# Reading an antibody interface on ribosome-binding factor A

The target is ribosome-binding factor A from bacteria, possibly only one domain of it. The binder is an antibody Fv, and residues are numbered sequentially along each chain.

Target sequence: MSRDFSRTVRVADQIQRELALLIQNEIMDPRVGMVTLTGVEVTRDYAYAKVFYTTLGGDENIQLVEEGLKHAAGFLRSQLAGKIRLRVVPQLQFVYDESVERGMKLSRLIDEAVGKA

Starting design: VH: EVQLQESGPSLVKPSQTLSLTCSVTGDSITNIAFSWIRKFPGNKLEYMGYIRSNGGTYYHPSLKSRISITRDTSKNQHYLQLSSVTTEDTATYYCANARFQYWGEGTLVTVSA VL: DIVLTQSPATLSVTPGDSVSLSCRASQSVRLFLHWYQQKSHESPRLLIKYASTSESGIPSRFSGSGSGTDFTLSINSVETEDFGMYFCQQIDSLPYTFGGGTKLEIK

Predicted starting complex, target first:
């Protein structure tokens, strides 16, 4: 259990690095160009990888980016297959990272309150 | 740091094939998509097409019958070929990366008899 | 093809002035518009991506705004190094297209 957990974390980190490079350097779709990856979680059977992301301009662009990532997902998975050493390459599930957006909103509210105090 | 440099002949005769090279330093092109763009006299810019790391291409519809973008990863170069040129193909030719952050210095090609 | 119309064609200003450059698209390009600066004998330099996001290393006096069909590049307190050509580019639909440019020149 702990050995499997450590391996899944290492695989998730490798997936994040490789996907970030592909998104930056390879994908021509401009909707995907707005993406920053914030984390990856892989299921214990390596069937799925949840890929967390944020977007330029915040949450109002989420719908556009989701469409772009969905369109690109098959290509990204195919390219990832040549980069990682797994027998089965996980299917990619892109999930918007609301925790980063909530943190930024909270920081702005704190800054406004301090400035008014 | 990724650097791009275009090279090729500065003078090409009408009806010939224009051939340009984009040399890339600072990273391997095996993971990078590249575009070709040209700037005509009078400051008009035209997007010509791209090549992805898997060899997939896109070509501007007006150029599709005459254009070829290829690459050689062993030389870390990608190439533009434009056949059957006319004087209207006189331009400065640039290569750029997928996000248009890095551009080559450009190379002026004049098509003249 | 999506046509981008830039205005004015030429803008003459004194250093220290603030200016706005316009780019209008023939159809909506949503936020998929980039702004470039090109000085004589240089390649284009990406300034603003996705209508309003500054590229890394770009001075804060440059800003972009707009969406849909109407876009503006603003330069607050123009400096002598800012003179040159400015282009917009839509990246919403292939083929990507560029505006005809605005020349920013010293008065």
């Amino acid at each position: 259990m702990s050995r499997d957990f450590s391996r899944t974390v290492r695989v998730a980190d490798q997936i994040q690095r490789e996907l970030a490079l592909l998104i930056q350097n390879e994908i021509m779709d401009p909707r995907v160009g707005m993406v920053t990856l914030t984390g990856v979680e892989v299921t214990r059977d390596y069937a799925y990888a949840k890929v967390f992301y944020t977007t330029l301009g915040g949450d109002e662009n989420i719908q556009l980016v989701e469409e772009g990532l969905k369109h690109a997902a098959g290509f990204l998975r195919s390219q990832l297959a040549g980069k990682i050493r797994l027998r089965v390459v996980p299917q990619l599930q892109f999930v918007y990272d609301e925790s980063v957006e909530r943190g930024m909103k909270l920081s702005r509210l704190i800054d406004e309150a301090v400035g008014k105090a | 740091e990724v650097q791009l440099q275009e090279s090729g002949p500065s003078l090409v005769k009408p009806s010939q094939t224009l051939s340009l090279t984009c040399s890339v330093t600072g990273d391997s092109i095996t993971n990078i998509a590249f575009s070709w763009i040209r700037k005509f006299p009078g400051n008009k810019l035209e997007y010509m097409g791209y090549i992805r790391s898997n060899g997939g291409t896109y070509y501007h519809p007006s150029l599709k019958s005459r254009i070829s973008i290829t690459r050689d990863t062993s030389k870390n170069q990608h190439y533009l070929q434009l056949s059957s040129v006319t004087t209207e193909d006189t331009a400065t030719y640039y290569c750029a990366n997928a996000r248009f952050q890095y551009w080559g210095e450009g190379t002026l090609v004049t098509v003249s008899a | 093809d999506i046509v981008l119309t830039q205005s004015p064609a030429t803008l003459s200003v004194t250093p220290g002035d603030s200016v706005s450059l316009s780019c209008r698209a023939s159809q909506s390009v949503r936020l998929f518009l980039h702004w470039y600066q090109q000085k004589s004998h240089e390649s284009p330099r990406l300034l603003i991506k996705y209508a309003s996001t500054s590229e890394s290393g770009i001075p804060s006096r440059f800003s972009g705004s707009g969406s849909g069909t109407d876009f503006t590049l603003s330069i607050n307190s123009v400096e002598t190094e800012d003179f040159g050509m400015y282009f917009c580019q839509q990246i919403d639909s292939l083929p990507y297209t560029f505006g005809g440019g605005t020349k920013l020149e010293i008065k």

Structures and rankings alike are computed, not measured, so whether any of these designs really binds is unknown.

## Light-chain CDR2 and the heavy-chain loops

Trial 1 starts from the starting design, the first incumbent, with two mutations: heavy-chain Q101P and light-chain Y50W. Heavy-chain Gln101, in CDR3, hydrogen-bonds to target Gln24. Light-chain Tyr50, in CDR2, lies against target Pro30, Gly33, Met34 and Leu56, and its side chain hydrogen-bonds to the backbone of Pro30. The double mutant is a far poorer predicted binder, and the incumbent stays. The model gives no trustworthy placement for the new side chains, so their contacts cannot be read. Tryptophan keeps an aromatic ring but lacks tyrosine's hydroxyl, which may matter here, though proline's effect is not separated from it.

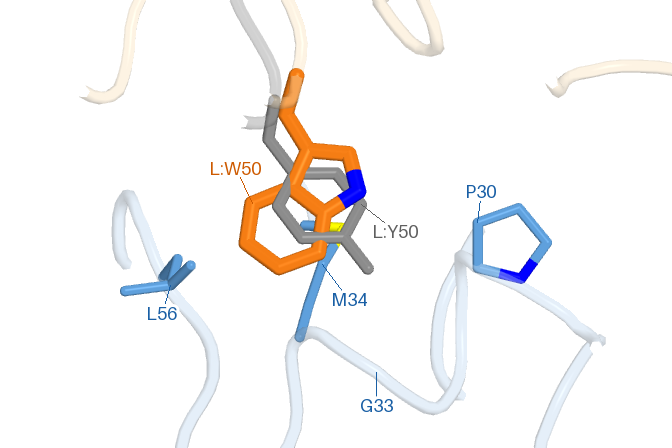
Light-chain Y50W, with the old side chain in gray, the new one in orange and target Pro30, Gly33, Met34 and Leu56 in blue. Only one of the repeated predictions is pictured each time, with dashes for its possible hydrogen bonds; the discussion ignores those that don't recur across predictions.

Trial 2 returns to the incumbent and combines heavy-chain I32L with light-chain Y50K. Heavy-chain Ile32, in CDR1, rests on target Asn25, while light-chain Tyr50 has the contacts just described. The modelled interface deteriorates severely, so neither mutation is kept. Again the predicted pose is too uncertain to show what replaces the lost contacts. Leucine is a close relative of isoleucine, whereas lysine swaps an aromatic ring for a flexible charged chain. The second change looks the more disruptive, but the pair does not prove it.

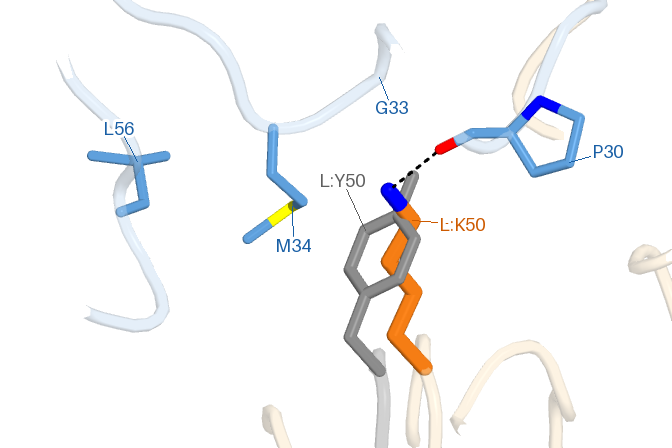
Light-chain Y50K beside target Pro30, Gly33, Met34 and Leu56.

Trial 3 makes three mutations in the incumbent: heavy-chain N31D, heavy-chain A98V and light-chain Y50R. Heavy-chain Asn31, in CDR1, hydrogen-bonds to target Lys83. Heavy-chain Ala98, in CDR3, only grazes target Asn25 and Met28. Light-chain Tyr50 holds its place against the Pro30 patch. The triple mutant ranks far lower in prediction, and the incumbent is unchanged. No reliable new contacts emerge. Aspartate's negative charge could in principle suit Lys83, so the arginine, which offers neither ring nor hydroxyl, is a plausible culprit, but three simultaneous changes leave that open.

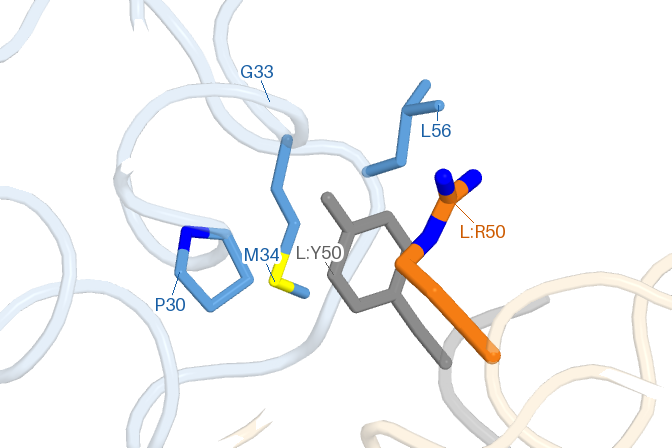
Light-chain Y50R beside target Pro30, Gly33, Met34 and Leu56.

## Light-chain CDR1 and the CDR3 loops

Trial 4 applies heavy-chain R52G, light-chain R30K and light-chain F32P to the incumbent. Heavy-chain Arg52, in CDR2, lies along target Phe75. In light-chain CDR1, Arg30 lightly brushes target Leu64, and Phe32 covers target Pro30, Arg31 and Met34. This combination is a poorer predicted binder, though not drastically so, and it is set aside. Lys30 now rests on Leu64, but Gly52 and Pro32 have no lasting target contact. Nearby, light-chain Leu31 shifts from Met34 to Pro30 and Arg31, light-chain Thr53 leaves Leu56, and heavy-chain Ser53 settles against Glu26. The likely cost is lost side-chain surface, since glycine and proline offer less than arginine and phenylalanine; the share of each is unknown.

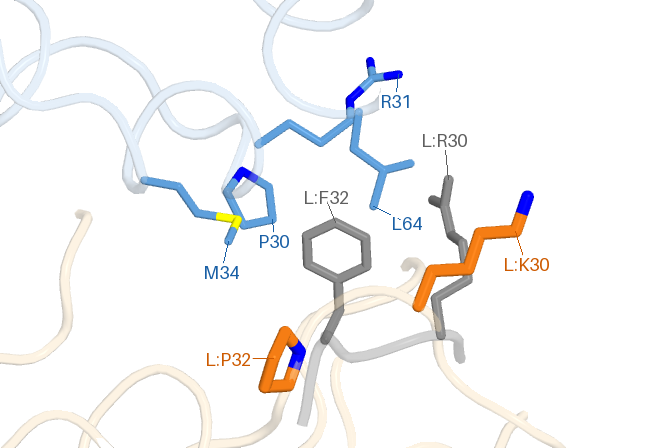
Light-chain F32P and R30K with target Pro30, Arg31, Met34 and Leu64.

Trial 5 pairs heavy-chain I29V with light-chain I91L. Heavy-chain Ile29, in CDR1, has no steady contact with the target. Light-chain Ile91, in CDR3, sits against target Pro30. The modelled interface improves, and both mutations carry forward into a new incumbent. Val29 still makes no steady contact, and Leu91 still covers Pro30. Elsewhere, heavy-chain Ser53 gains a hydrogen bond to target Gln79, while heavy-chain Arg99 loses one to the backbone of Ile23. These mixed changes do not clearly explain the gain, and the pair does not show which mutation brings it.

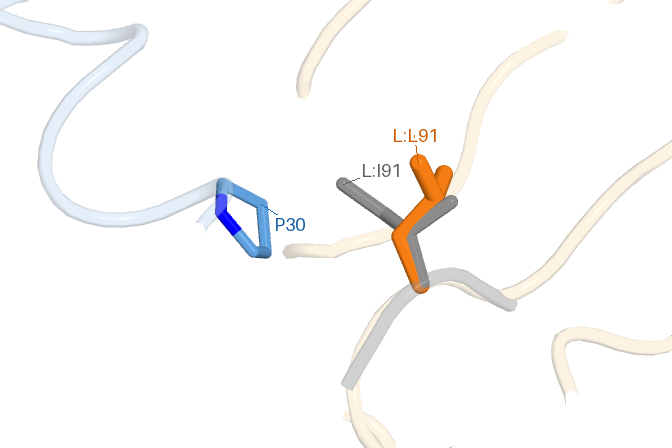
Light-chain I91L beside target Pro30.

Trial 6 introduces heavy-chain R99K, light-chain L31K and light-chain T53Q into the new incumbent. Heavy-chain Arg99, in CDR3, contacts target Gln24 and Gly33, and its side chain hydrogen-bonds to the backbone of Ile27. Light-chain Leu31 skims target Met34, Asn61 and Leu64, and light-chain Thr53 leans on Leu56. The result ranks far lower in prediction, and the incumbent holds. Lys99 retains only Gln24. Lys31 forms a salt bridge with target Glu60, Gln53 merely skims Leu56 and Gly57, and heavy-chain Asn54 drops its contact with Phe75. Lysine preserves arginine's charge but not its larger hydrogen-bonding group, a likely reason for the lost bond to Ile27. The new salt bridge evidently does not make up for the combined losses.

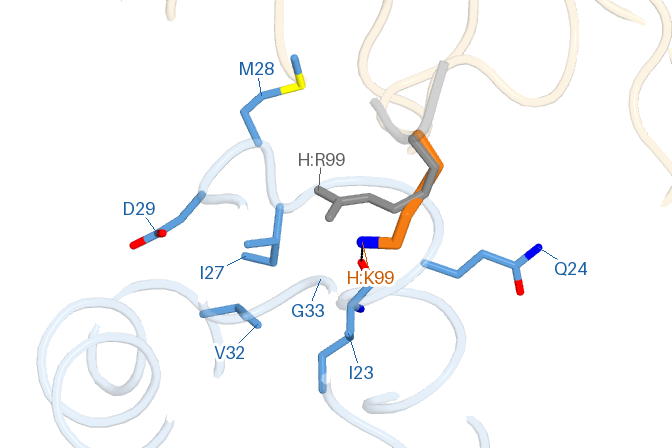
Heavy-chain R99K with target Ile23, Gln24, Ile27, Met28, Asp29, Val32 and Gly33.

## The two CDR2 loops

Trial 7 brings together heavy-chain Y50R, heavy-chain N54S and light-chain Y50T. Two different tyrosines share the number 50: the heavy-chain one covers target Met28, while the light-chain one holds the Pro30 patch. Heavy-chain Asn54 touches target Phe75. The modelled interface collapses in rank, and the incumbent remains. The complex has no dependable predicted arrangement, so no replacement contacts can be described. Both tyrosine mutations remove an aromatic ring, which may be the shared weakness, but the trial cannot divide the blame.

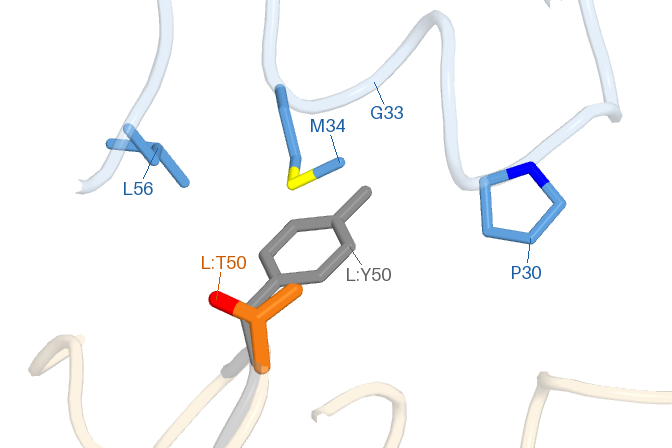
Light-chain Y50T, laid onto the earlier design's pose, beside target Pro30, Gly33, Met34 and Leu56.

Trial 8 tests a single mutation, light-chain Y50A. Tyr50 still touches Pro30, Gly33, Met34 and Leu56 and bonds to Pro30's backbone. Alone, this change makes a far poorer predicted binder, and the incumbent survives. The predicted pose is no longer dependable. Alanine has neither the ring nor the hydroxyl, so it probably cannot replace either part of tyrosine's role. With no companion mutation, the loss belongs to this position.

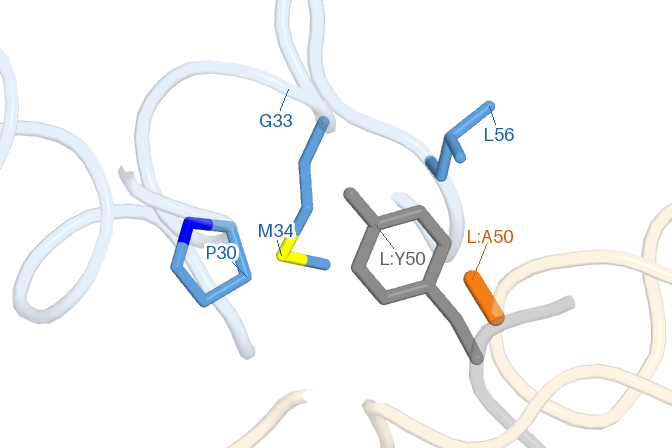
Light-chain Y50A beside target Pro30, Gly33, Met34 and Leu56.

Trial 9 isolates heavy-chain Y50R. In the incumbent, this tyrosine lies against target Met28. The mutant ranks far lower in prediction and is not carried forward. Arg50 cannot be placed with confidence. A likely reason is that a charged side chain suits nonpolar Met28 less well than an aromatic ring does.

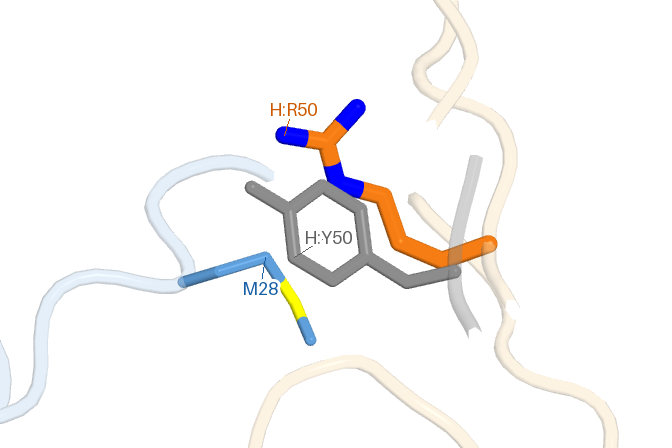
Heavy-chain Y50R beside target Met28.

Trial 10 makes the matching mutation on the other chain, light-chain Y50R, by itself. The old tyrosine combines broad contact across Pro30, Gly33, Met34 and Leu56 with its hydrogen bond to Pro30's backbone. Prediction again puts the mutant far below the incumbent, which stays in place. The new contacts remain unresolved. Arginine can form hydrogen bonds, so that ability alone seems insufficient; the missing aromatic surface is a reasonable explanation.

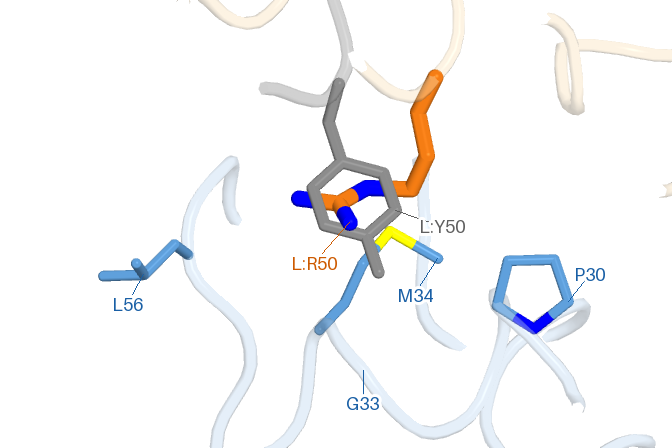
Light-chain Y50R, tested alone, beside target Pro30, Gly33, Met34 and Leu56.

## Heavy-chain CDR1 and the light-chain contact with Pro30

Trial 11 joins heavy-chain I32N with light-chain L91A. Ile32 covers target Asn25, and Leu91, carried forward earlier, covers target Pro30. The double mutant is a far poorer predicted binder, leaving the incumbent as it is. Asn32 keeps touching Asn25 and adds a hydrogen bond from its backbone to Glu26. Heavy-chain Arg99 also regains its bond to the backbone of Ile23. Ala91, however, scarcely reaches Pro30. Its smaller side chain may contribute to the loss, but the effect of I32N is not separated.

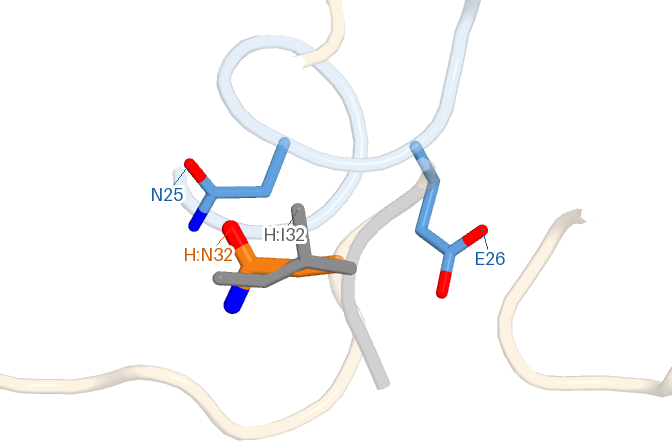
Heavy-chain I32N beside target Asn25 and Glu26.

Trial 12 combines heavy-chain S53Y with light-chain Y50F. Heavy-chain Ser53 hydrogen-bonds to target Glu26 through its backbone, and to Glu26 and Gln79 through its side chain. Light-chain Tyr50 has its usual contacts. The modelled interface deteriorates greatly, and the incumbent stays. Tyr53 keeps the backbone bond and leans on Glu26, but loses the side-chain bonds; heavy-chain Asn31 also moves against Glu26. Phe50 touches all four of tyrosine's former neighbours yet loses the bond to Pro30, as expected without a hydroxyl. Polar bonds vanish at both positions, so neither mutation can be held solely responsible.

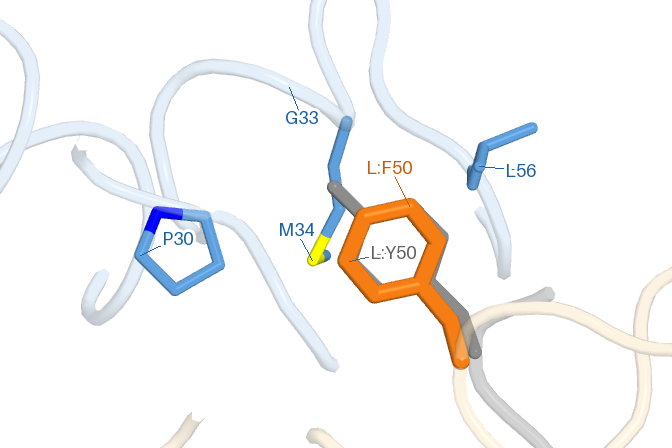
Light-chain Y50F beside target Pro30, Gly33, Met34 and Leu56.

Trial 13 includes heavy-chain R52Q, light-chain Y50R and light-chain Y96F. Heavy-chain Arg52 lies on target Phe75, light-chain Tyr50 anchors the Pro30 patch, and light-chain Tyr96, in CDR3, just reaches Met28 and Pro30. This version ranks far lower in prediction, and nothing is carried forward. Gln52 keeps Phe75 and bonds to Glu26's backbone. Arg50 retains only Met34, and Phe96 just reaches Met28. Heavy-chain Phe100 gains Met28, while Arg99 loses Gly33. Light-chain Arg30 touches Leu64 but also comes near the like-charged target Arg31. Arg50's reduced contact is the likeliest weakness, given the same mutation's poor result alone.

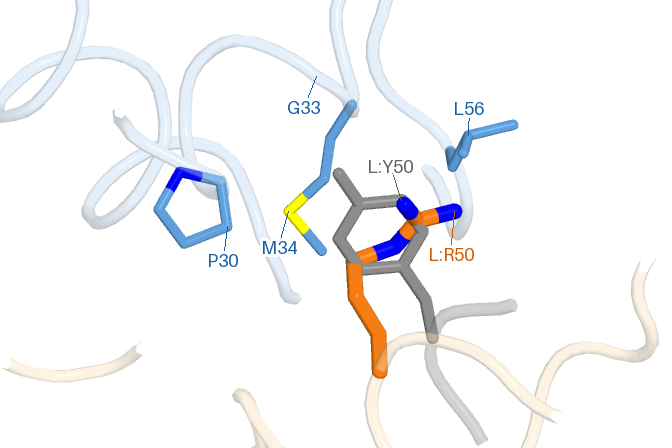
Light-chain Y50R, from the triple mutant, beside target Pro30, Gly33, Met34 and Leu56.

## Heavy-chain CDR2 against Met28

Trial 14 changes one residue, heavy-chain R52L. Arg52 lies along target Phe75. The mutant is a better predicted binder and becomes the incumbent, carrying Leu52 forward. Leu52 turns to Met28, where heavy-chain Phe100 joins it. Heavy-chain Arg99 gains a hydrogen bond to Met28's backbone, and light-chain Arg30 reaches Leu64; heavy-chain Ser53 gives up its backbone bond to Glu26. Uncharged, nonpolar leucine probably suits Met28 well, and this single mutation accounts for the gain.

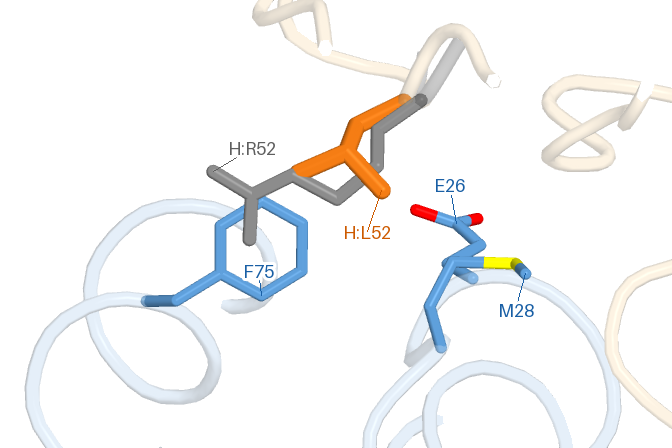
Heavy-chain R52L with target Glu26, Met28 and Phe75.

Trial 15 takes the updated incumbent and makes heavy-chain Y50G. Tyr50 still covers Met28, now beside Leu52. The modelled interface deteriorates severely, and the mutation is dropped. No dependable pose shows how the loop responds. Glycine has no side chain to cover Met28, the simplest explanation for the decline.

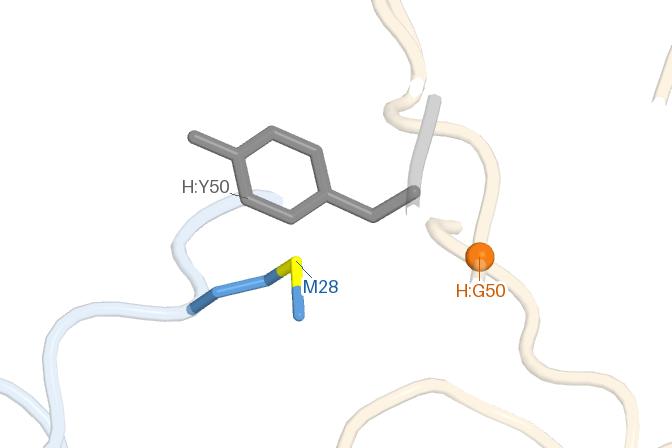
Heavy-chain Y50G beside target Met28.

## Light-chain CDR2 edge and residues away from the target

Trial 16 tries light-chain S54L. Ser54 belongs to CDR2 but makes no steady contact with the target. The predicted rank is essentially unchanged, so the incumbent stays. Leu54 also makes no steady contact, which fits the neutral result.

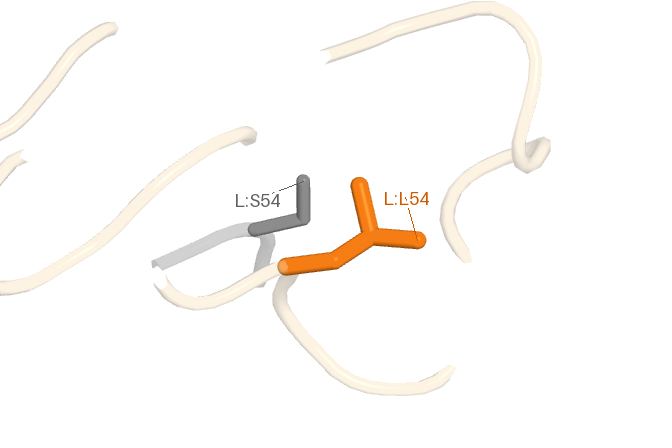
Light-chain S54L, with no target residue close enough to be drawn.

Trial 17 combines heavy-chain F34L, light-chain E55V and light-chain L91N. Neither heavy-chain Phe34, in CDR1, nor light-chain Glu55, in CDR2, steadily touches the target; light-chain Leu91 covers Pro30. The triple mutant ranks higher in prediction, and all three mutations carry forward. Leu34 and Val55 still make no steady contact, and Asn91 stays against Pro30. Heavy-chain Arg99 loses its contacts with Gln24 and Gly33 and its bond to Met28's backbone. The visible contacts therefore do not explain the improvement, nor can it be assigned to one mutation.

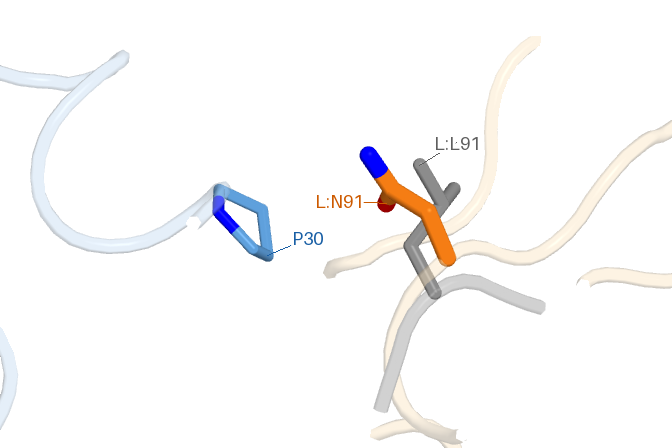
Light-chain L91N beside target Pro30.

## The final interface and its lessons

The last incumbent is the overall best, with a predicted rank far above the starting design. It carries heavy-chain I29V, F34L and R52L, and light-chain E55V and I91N, the last reached by way of leucine.

Final design: VH: EVQLQESGPSLVKPSQTLSLTCSVTGDSVTNIALSWIRKFPGNKLEYMGYILSNGGTYYHPSLKSRISITRDTSKNQHYLQLSSVTTEDTATYYCANARFQYWGEGTLVTVSA VL: DIVLTQSPATLSVTPGDSVSLSCRASQSVRLFLHWYQQKSHESPRLLIKYASTSVSGIPSRFSGSGSGTDFTLSINSVETEDFGMYFCQQNDSLPYTFGGGTKLEIK

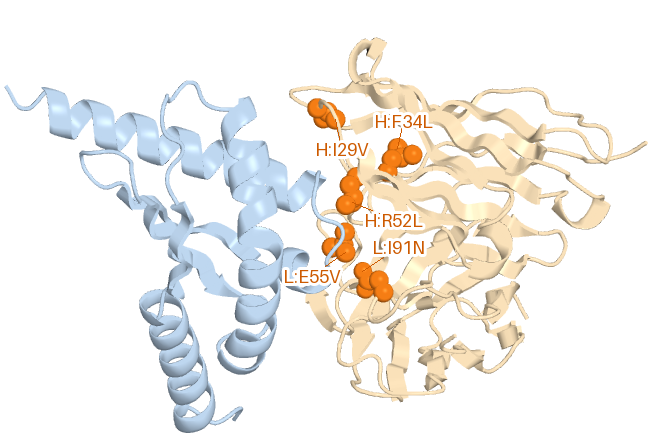
The whole final complex, with the target in pale blue, the binder in pale orange and the side chains that differ from the start as orange spheres.

The predictions favor a binder that grips two neighbouring regions of this target. At Pro30, Met34 and Leu56, light-chain Tyr50 is the clearest requirement. Alanine and arginine each fail alone, and every other replacement appears in a losing combination. The pattern favors a ring and a hydroxyl together: phenylalanine keeps the contacts but loses the hydrogen bond, although its trial also alters heavy-chain Ser53. Light-chain Phe32 adds aromatic cover, and its replacement by proline is unfavorable only as part of a group.

At Met28, the predictions favor heavy-chain Tyr50, since arginine and glycine each fail alone. Beside it, position 52 favors nonpolar leucine over arginine; glycine and glutamine there are tested only in losing combinations.

Other positions call for more caution. Heavy-chain Ser53 offers a small side chain that bonds to Glu26 and Gln79, and heavy-chain Arg99 still bonds to Ile27's backbone, so both are sensible to keep, though neither is tested alone. At light-chain position 91, isoleucine, leucine and asparagine all maintain contact with Pro30, while alanine nearly loses it in a losing pair. Reach may matter more than strict nonpolarity there.

What the predictions advise against is trimming or charging either Tyr50, or trusting one new salt bridge to offset lost contacts. Mutations away from the target can accompany gains, but here their individual effects remain unresolved.